Scientist: What does the binder have to cover on this target, the cysteine dioxygenase from a Nitrospinota bacterium?

Colleague: A mixed surface. A helix near the start of the chain lies beside loops carrying acidic residues and glycines, and next to them are strands with aromatic and aliphatic side chains. Greasy patches therefore sit close to charge. Everything we say about structure and binding here is computed from models; none of it has been measured.

Scientist: The binder is a nanobody, and both chains are numbered sequentially.
Target sequence: MYKKMDQFIKEVEILVKKAQDEFELTAKIAAFMNPILKNPFLLTKEQLLVKKNGFTLNRVHIATDESFSIGVGIWDVGQTTPIHDHGTWGVIGIYRGMEKEESFSNIGTRENGSMVKINPIGNRLAKPGDTFVCCTKDKDLHRVSCASDKPVIGIHVYGGDLAKIPRFKYDETSGEVTSFDTGWDFAKTFYKKQVY
Starting nanobody: QVQLQESGGGLVQAGGSLRLSCAASGSTVSKYSNTWYRQAPGKQREWVATMRGNGRLFYASSVEGRFTLSRDNAKNTVYLQMNSLKPEDTAVYYCNLVAPSRFYWGQGTQVTVSS

Co-folded model of the target and the binder:
């Protein structure tokens, strides 16, 4: 019998309530995520819909006390995010396809606080079944793209309700910093196709 | 257990200044993101300003140049200095902390800017 999303949600609730250390918390979430990535019935048809333009982050769960949130991230072929931050920790599990993640450091403010210098610090190619911490309180700046000839689908767990966290995107050339205004996507108003 | 307490609100004339404080207990403000939101009567809550744990500052366009975030680590407190206040700044101001386990919210402090 496959582990269901509802079971994983309850496991994360317990882990978050007991958490004293972010590193331990995110490592445990990643470990508990591995079994659900093997479940071919994990996601609903609605959770697999993509919006017409840009990557999709469909809501799965927001904890009642807003301690964490879970979404389904879908990048269609050719899609990439801007360089952006999260303001919280995050754990990713790859369900289908392949993901390229480029990580960056923010090494300072230029003149006016709205521009920064960012440096690449690494990249990762992730495949189905892989789990990893994408973001910590100290390092949460990255760019994500689809690296397969089919859409990449990831299960994303974040501290807090990600839609309520002010997030920012960074222009690689100019260092300009602007709002990264991404709410949760829902099936109700999207121009859609089902992937997989 | 993390608790946040806002203070420093009040009535001020347009063009005046106020400094809001957000004092935290049970967690360290310098490690996490601290955010100010505001909500005017009949309107949705809007983002005002954010300080990341590493000290990086971000402001909504409507307040940039007029509002300044700072923190005092010894007092475990984040401050919002509000200058050149306008009647449009009238709202309840809320402090928020994004910690490893969840969001924490204060109860809010009223700012009223008279014309």
């Amino acid at each position: 019998m496959y582990k269901k999303m509802d079971q994983f949600i309850k496991e994360v609730e317990i882990l978050v309530k007991k958490a004293q250390d972010e590193f331990e918390l995110t490592a445990k979430i990643a470990a508990f995520m591995n079994p659900i990535l093997k479940n071919p019935f994990l996601l609903t048809k609605e959770q697999l819909l993509v919006k017409k333009n840009g990557f999709t982050l469909n809501r799965v769960h927001i904890a009642t006390d807003e301690s964490f949130s879970i979404g389904v991230g879908i990048w269609d072929v050719g899609q990439t995010t801007p360089i952006h931050d999260h303001g919280t920790w995050g754990v990713i599990g790859i369900y289908r396809g392949m993901e390229k993640e480029e990580s960056f450091s923010n090494i300072g403010t230029r003149e006016n606080g709205s521009m920064v210098k960012i440096n690449p610090i690494g990249n990762r190619l992730a495949k189905p079944g892989d789990t990893f911490v994408c973001c910590t309180k100290d390092k949460d700046l990255h760019r994500v793209s689809c690296a397969s000839d089919k859409p990449v689908i990831g299960i994303h767990v974040y501290g807090g309700d990600l839609a309520k966290i002010p997030r920012f995107k960074y222009d690689e050339t100019s260092g300009e910093v602007t709002s990264f205004d991404t709410g949760w996507d829902f099936a109700k108003t999207f121009y859609k196709k089902q992937v997989y | 257990q993390v608790q946040l307490q806002e203070s420093g609100g009040g009535l001020v004339q347009a063009g005046g200044s106020l400094r809001l404080s957000c004092a935290a207990s049970g967690s360290t403000v310098s490690k996490y993101s601290n955010t100010w939101y505001r909500q005017a009567p009949g309107k949705q809550r809007e983002w005002v300003a954010t300080m990341r744990g590493n000290g990086r500052l971000f402001y909504a366009s409507s307040v940039e140049g007029r509002f300044t975030l700072s923190r005092d680590n010894a007092k475990n407190t984040v401050y919002l200095q509000m200058n050149s206040l306008k009647p449009e700044d009238t709202a309840v101001y809320y402090c928020n902390l994004v910690a490893p386990s969840r969001f924490y919210w204060g109860q809010g402090t009223q700012v009223t800017v008279s014309s």
The first variant is R52S + L57G + S101R. It trims two side chains in the second binding loop, CDR2, and puts a long, charged one in the third, CDR3. How does it fare?

Colleague: It is computed to be unfavorable, so the starting design stays as the parent sequence. Neither of the two settles into a dependable modelled position on the target, so contacts can't explain the result.

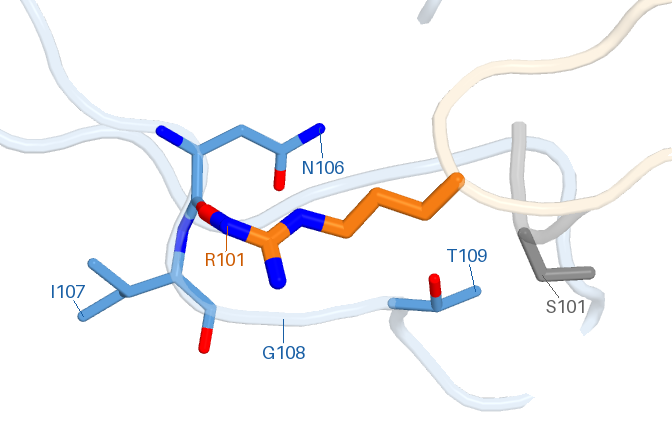
Close-up of S101R, with the old side chain gray, the new one orange and target residues Asn106, Ile107, Gly108 and Thr109 blue; the old binder is laid onto the new pose. Each close-up shows one of several predicted models, with close polar atoms joined by dashes; some don't hold up in repeat predictions, and the text doesn't count them.

Scientist: Next is V98D alone, an acid replacing a small greasy residue in CDR3.

Colleague: The edit is computed to be unfavorable and is dropped. Again there is no reliable placement before or after. An acid gives up the greasy character of valine, but no modelled contact shows that this is the cause.

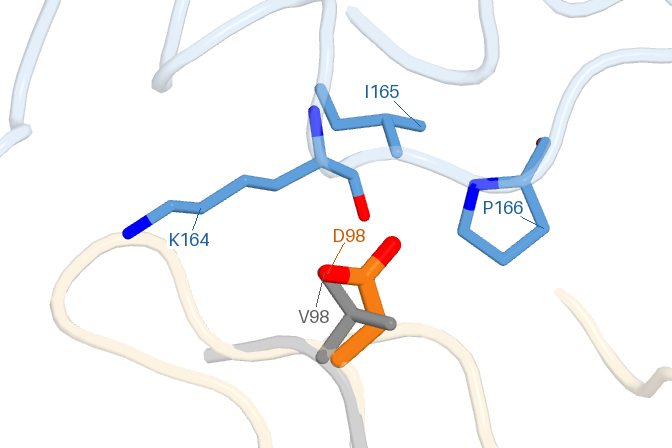
Close-up of V98D near target residues Lys164, Ile165 and Pro166, with the old binder laid onto the new pose.

Scientist: And F58W, also alone? It swaps one aromatic for a bulkier one at the end of CDR2.

Colleague: Also computed to be unfavorable, so Phe58 stays. Extra bulk may be unwelcome there, but without a trustworthy pose the reason remains open.

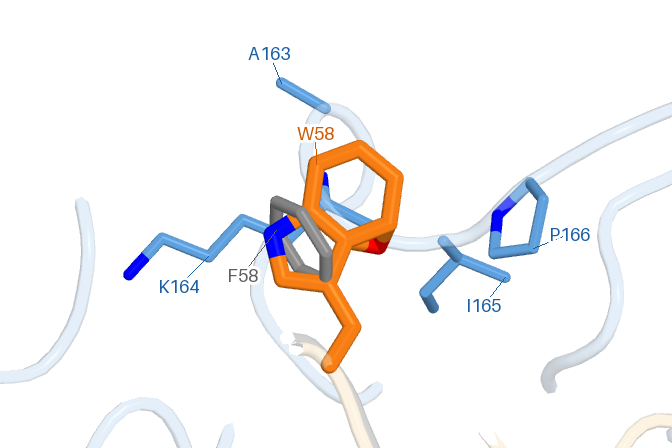
Close-up of F58W near target residues Ala163, Lys164, Ile165 and Pro166, with the old binder laid onto the new pose.

Scientist: The next variant spans all three loops: S33L + R56K + S101D + R102L. CDR1 gains a greasy residue, CDR2 keeps its positive charge, and CDR3 gains an acid and loses a base.

Colleague: Taken together, these edits are computed to be unfavorable, and the parent sequence is unchanged. No contacts can be assigned with confidence, so no single edit can be blamed.

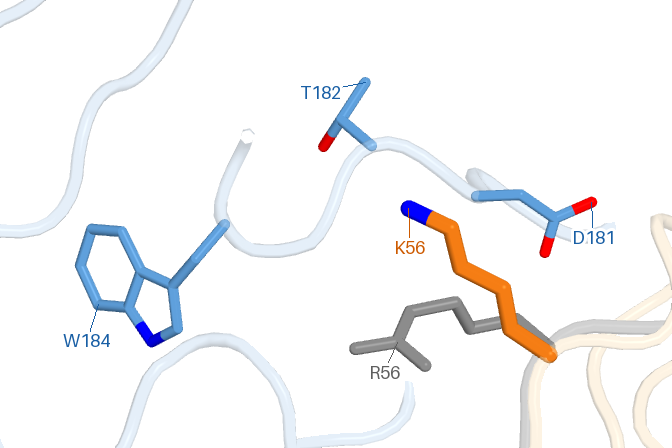
Close-up of R56K near target residues Asp181, Thr182 and Trp184, with the old binder laid onto the new pose.

Scientist: What about R56L + L57I + V98F + S101R? That is two aliphatic residues in CDR2, then an aromatic and an arginine in CDR3.

Colleague: This one is computed to be favorable and becomes the parent sequence. It also brings a modelled interface we can read. Phe98 packs against the target's Thr88, Gly160 and Ile165, while the Arg101 side chain hydrogen-bonds to the backbone of Val16 and Ala19. Ile57 makes a backbone hydrogen bond to Arg110, and Leu56 only grazes Asn106. A large aromatic probably suits the greasy spot at Ile165, but the four edits came together and can't be ranked.

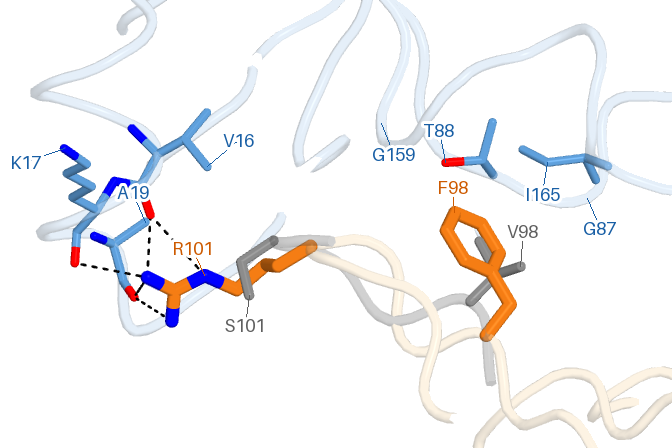
Close-up of V98F and S101R with target residues Val16, Lys17, Ala19, Gly87, Thr88, Gly159 and Ile165.

Scientist: On that background, S33Q + P100L puts a longer polar side chain in CDR1 and a flexible greasy one in CDR3.

Colleague: The pair is computed to be favorable, and both edits are carried forward. Pro100 had only loose contacts, with Ser67, Trp89, Gly159 and Gly160. Leu100 packs on Ala19, Gln20 and Glu22 of the target's helical region, and its backbone hydrogen-bonds to Trp89. Gln33 just brushes Gly87 and Ile165. Some contacts disappear, including a salt bridge from Arg52 to Asp140. Leucine's greasy reach plausibly helps, though the variant doesn't separate it from Gln33.

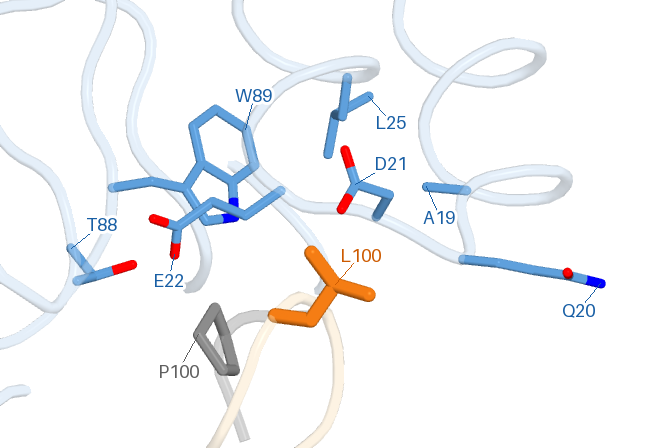
Close-up of P100L with target residues Ala19, Gln20, Asp21, Glu22, Leu25, Thr88 and Trp89.

Scientist: Now R52Y + F98Y + F103I, which changes a CDR2 arginine and two CDR3 aromatics.

Colleague: It is computed to be strongly unfavorable, and the parent sequence stands. In the parent, Arg52 forms a salt bridge with the target's Asp85, hydrogen-bonds to the backbone of Pro166, and packs on Gly87 and Phe168. Phe98 and Phe103 both pack on Ile165. The variant has no dependable pose. Tyrosine can't replace arginine's positive charge, which may matter most, but three edits are mixed here.

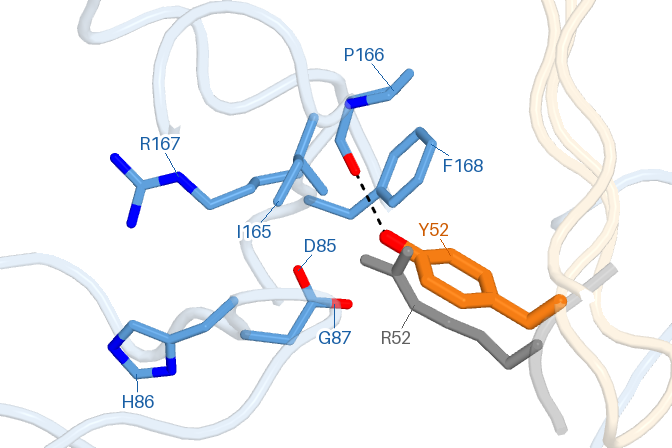
Close-up of R52Y with target residues Asp85, His86, Gly87, Ile165, Pro166, Arg167 and Phe168.

Scientist: T35A + L100Y + F103Y trims a CDR1 threonine and adds two hydroxyl-bearing aromatics to CDR3.

Colleague: Computed to be unfavorable, and not kept, even though Tyr100 looks busy. It hydrogen-bonds to the backbone of Ala19 and Gln20, packs on Asp21, Glu22 and Leu25, and keeps the backbone bond to Trp89. Meanwhile Phe98 and residue 103 both lose their packing on Ile165, and Ala35 loses a faint touch on Pro166. The polar hydroxyl of Tyr103 may suit that greasy spot less well than phenylalanine does.

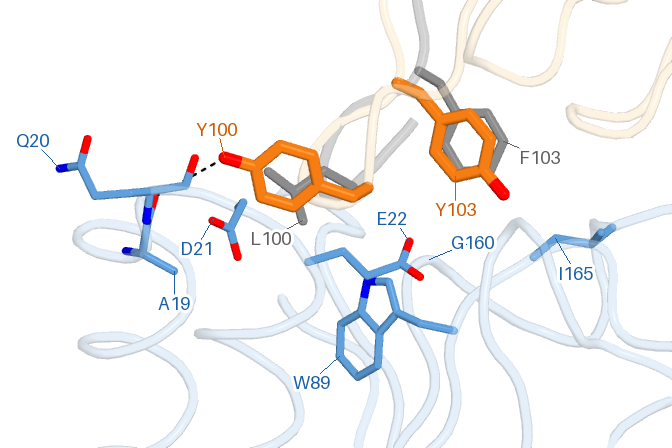
Close-up of L100Y and F103Y with target residues Ala19, Gln20, Asp21, Glu22, Trp89, Gly160 and Ile165.

Scientist: Then I57V + L100P + F103L, which shortens one CDR2 side chain, returns proline to position 100, and replaces an aromatic with an aliphatic.

Colleague: That combination is computed to be unfavorable, and the parent sequence stays. Pro100 drops the packing on Ala19, Gln20 and Glu22 as well as the backbone bond, leaving a weak touch on Trp89. Leu103 only skims Lys164 and Ile165. New packing by Leu56 on Thr109 and by Phe98 on Gly159 doesn't make up for it. Less greasy contact is a likely reason, with the blame shared among the edits.

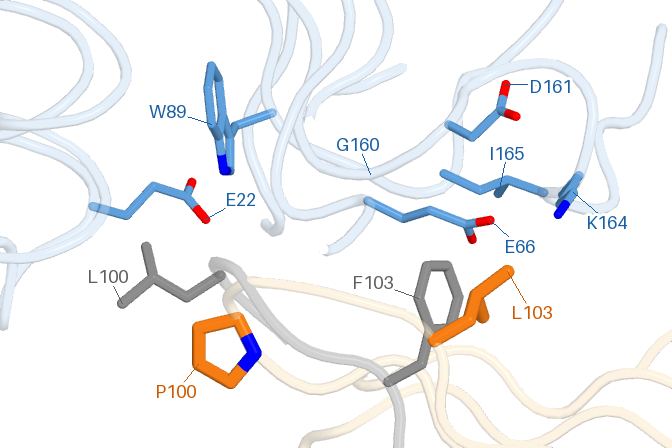
Close-up of L100P and F103L with target residues Glu22, Glu66, Trp89, Gly160, Asp161, Lys164 and Ile165.

Scientist: R52W is a single edit, trading the CDR2 arginine for a large aromatic.

Colleague: It is computed to be strongly unfavorable, and Arg52 stays. With nothing else changed, this result belongs to position 52. The parent's salt bridge to Asp85 and bond to the Pro166 backbone have no counterpart, because the variant loses its dependable pose. Tryptophan is big enough to pack but carries no charge to pair with the aspartate.

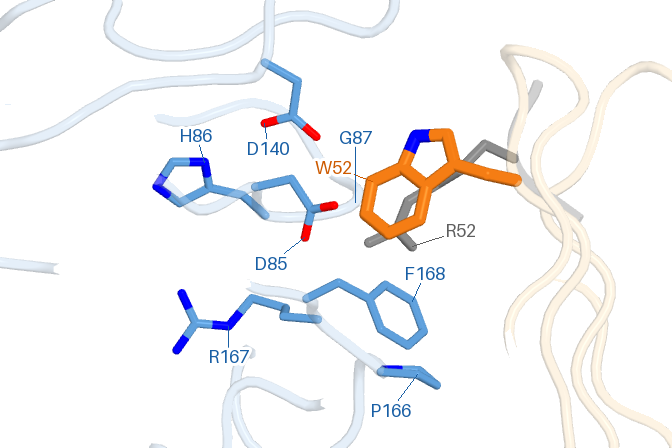
Close-up of R52W with target residues Asp85, His86, Gly87, Asp140, Pro166, Arg167 and Phe168.

Scientist: And T50L + R52L + F58Y, all in CDR2?

Colleague: Again computed to be strongly unfavorable, so none is adopted. Thr50 has slight contact with Pro166 and Phe168, and Phe58 packs on Phe168, Tyr170 and Val177. The variant offers no reliable pose to compare. Leucine at 52 is uncharged too, which fits the tryptophan result, but the other two edits may contribute.

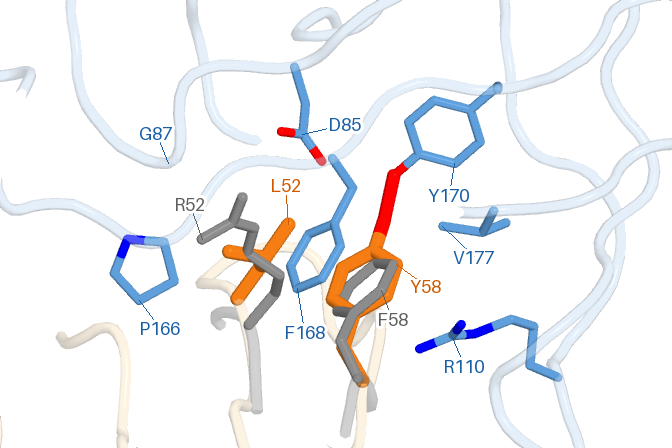
Close-up of R52L and F58Y with target residues Asp85, Gly87, Arg110, Pro166, Phe168, Tyr170 and Val177.

Scientist: R101S stands alone and puts the original serine back in CDR3.

Colleague: It is computed to be favorable, and Ser101 enters the parent sequence. Arg101 packed on Val16 and hydrogen-bonded to the backbone of Ala19. Ser101 turns to the target's Ser67 instead, packing on it and hydrogen-bonding to its backbone, while Phe103 gains packing on Gly160. A small polar side chain seems to fit here better than a long charged one.

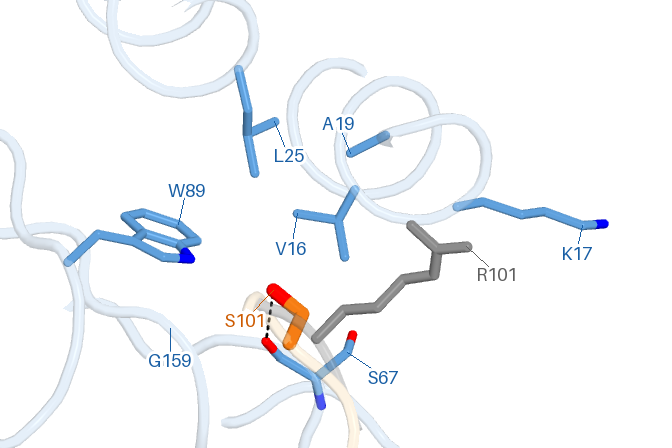
Close-up of R101S with target residues Val16, Lys17, Ala19, Leu25, Ser67, Trp89 and Gly159.

Scientist: R52M + I57L + L100I replaces the arginine with a greasy chain and reshapes two aliphatics.

Colleague: Computed to be strongly unfavorable, and set aside. Methionine has length but no charge for Asp85, the likeliest problem. The modelled pose is lost, so the effects of Leu57 and Ile100 can't be read separately.

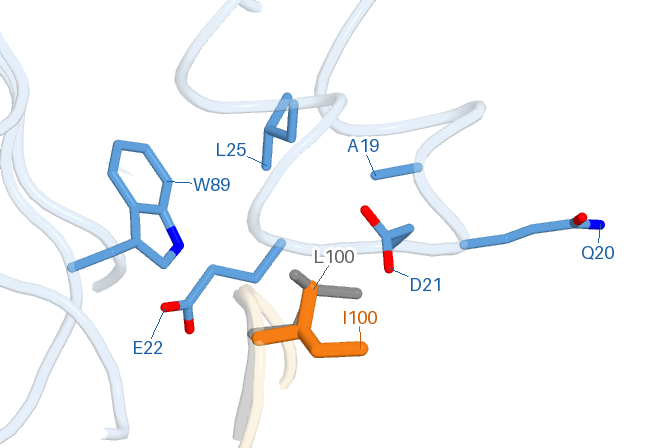
Close-up of L100I with target residues Ala19, Gln20, Asp21, Glu22, Leu25 and Trp89.

Scientist: How about R52E + F58Q + S101F + F103W? One charge is reversed, an aromatic becomes polar, a serine becomes aromatic, and a phenylalanine grows.

Colleague: This variant is computed to be strongly unfavorable, and the parent sequence holds. Glu52 would bring a negative charge to a site where the parent pairs with Asp85, so repulsion is a reasonable inference. The other three edits also disturb positions in contact with the target, and no dependable pose remains to divide the blame.

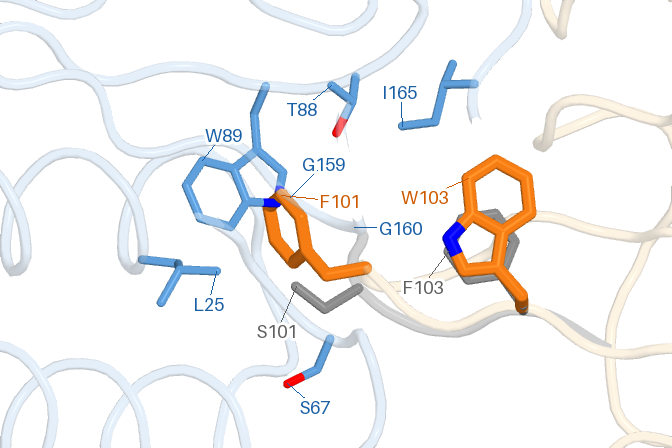
Close-up of S101F and F103W with target residues Leu25, Ser67, Thr88, Trp89, Gly159, Gly160 and Ile165, the variant laid onto the earlier design's pose.

Scientist: L56R + L100V + F103N brings a base into CDR2, a shorter aliphatic to position 100, and a polar residue to 103.

Colleague: It is computed to be neither favorable nor unfavorable, essentially level with the parent sequence, which is retained. Val100 keeps packing on Glu22 and the backbone bond to Trp89, but loses Ala19 and Gln20. Asn103 swaps packing on Gly160 and Ile165 for a hydrogen bond to the backbone of Glu66. Arg56 only grazes Asn106 and Val116. Elsewhere, the binder's Arg45 gains a salt bridge with Glu66, while Phe98 loses Thr88 and Ile165. New polar contacts may offset the lost greasy ones.

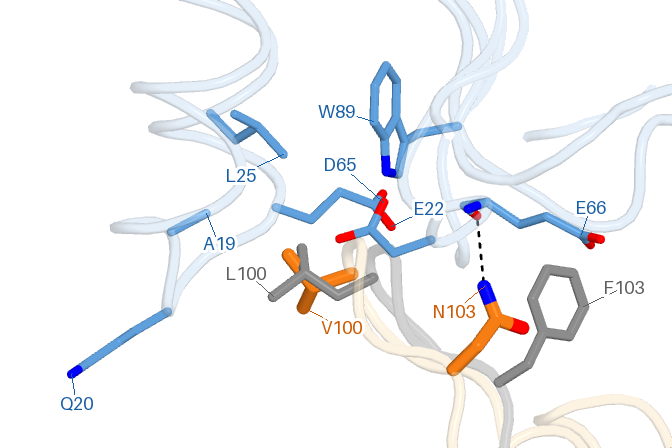
Close-up of L100V and F103N with target residues Ala19, Gln20, Glu22, Leu25, Asp65, Glu66 and Trp89.

Scientist: R52N + F58L + F98L keeps position 52 polar and turns two aromatics into leucines.

Colleague: Computed to be strongly unfavorable, and rejected, although this time the pose is readable. Asn52 hydrogen-bonds to Asp85 and Tyr170 but can't form a salt bridge. Leu98 keeps Ile165 and loses Thr88 and Gly160. Leu58 still packs on Phe168, but exchanges Val177 for Thr178 and Ser179. The missing charge is a fair suspect, not an isolated cause.

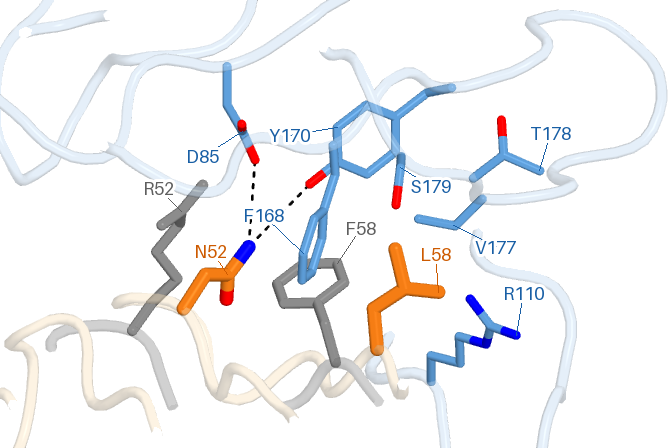
Close-up of R52N and F58L with target residues Asp85, Arg110, Phe168, Tyr170, Val177, Thr178 and Ser179.

Scientist: Then G53T + N54S + F58V, three CDR2 edits that include a smaller greasy residue at 58.

Colleague: These are computed to be favorable, and all three join the parent sequence. Val58 preserves the packing on Phe168 and Val177 with less bulk. Thr53 barely reaches Lys137, and Ser54 has no steady contact. Thr50 now packs on Phe168, and Leu56 shifts from Asn106 to Tyr170, while Arg52 gives up Gly87. A compact greasy residue evidently can serve at 58, but the contacts don't show which edit brings the gain.

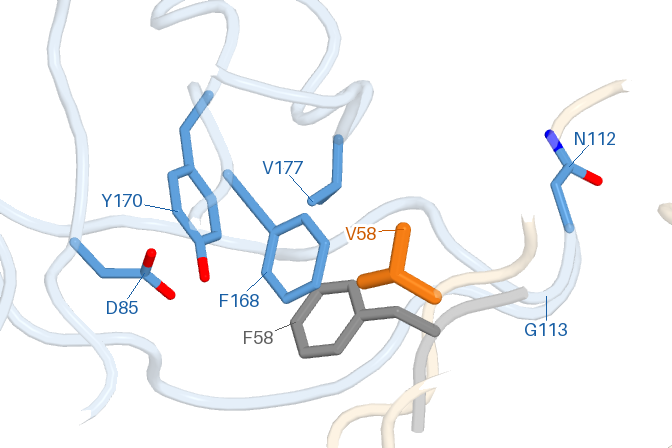
Close-up of F58V with target residues Asp85, Asn112, Gly113, Phe168, Tyr170 and Val177.

Scientist: So which sequence ends up best?

Colleague: This last parent sequence, computed to be strongly favorable relative to the starting design, with a confident modelled interface.
Final nanobody: QVQLQESGGGLVQAGGSLRLSCAASGSTVSKYQNTWYRQAPGKQREWVATMRTSGLIVYASSVEGRFTLSRDNAKNTVYLQMNSLKPEDTAVYYCNLFALSRFYWGQGTQVTVSS

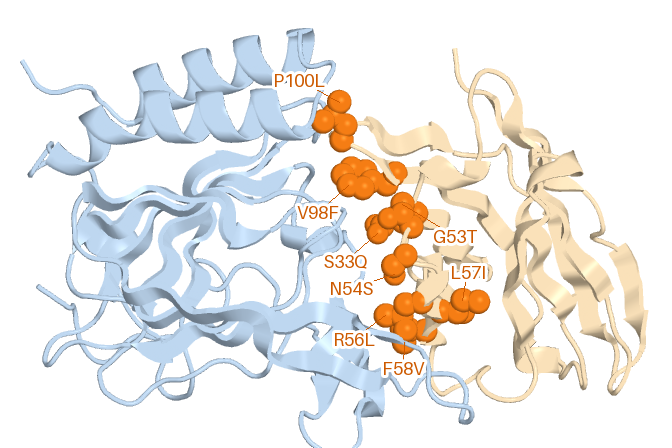
The whole final complex, with the target pale blue, the binder pale orange, and the side chains that differ from the start shown as orange spheres.

Scientist: What, then, does this target want from a binder?

Colleague: Above all, the predictions favor arginine at 52, facing Asp85 and the Pro166 backbone. Every replacement tried there ranks lower, and tryptophan does so on its own; uncharged or acidic residues are best avoided. Around Phe168 and Val177, they favor a compact greasy residue at 58, helped by Thr50 and the framework's Trp47. Leu56 adds packing on Tyr170, though arginine there appeared in the variant that came out level.

In CDR3, phenylalanine at 98 and 103 suits the patch around Gly160 and Ile165. The alternatives at 98 rank lower, but tyrosine and leucine were tested only in company. At 103, asparagine was tolerated within the level variant. Leucine at 100 suits the helical region, with valine a possible stand-in and proline a poor prospect. At 101, the predictions favor small, polar serine over arginine, a comparison made by a single edit. The broader lesson is to match charge to Asp85, keep greasy side chains on the greasy patches, and not assume that more contacts mean stronger predicted binding.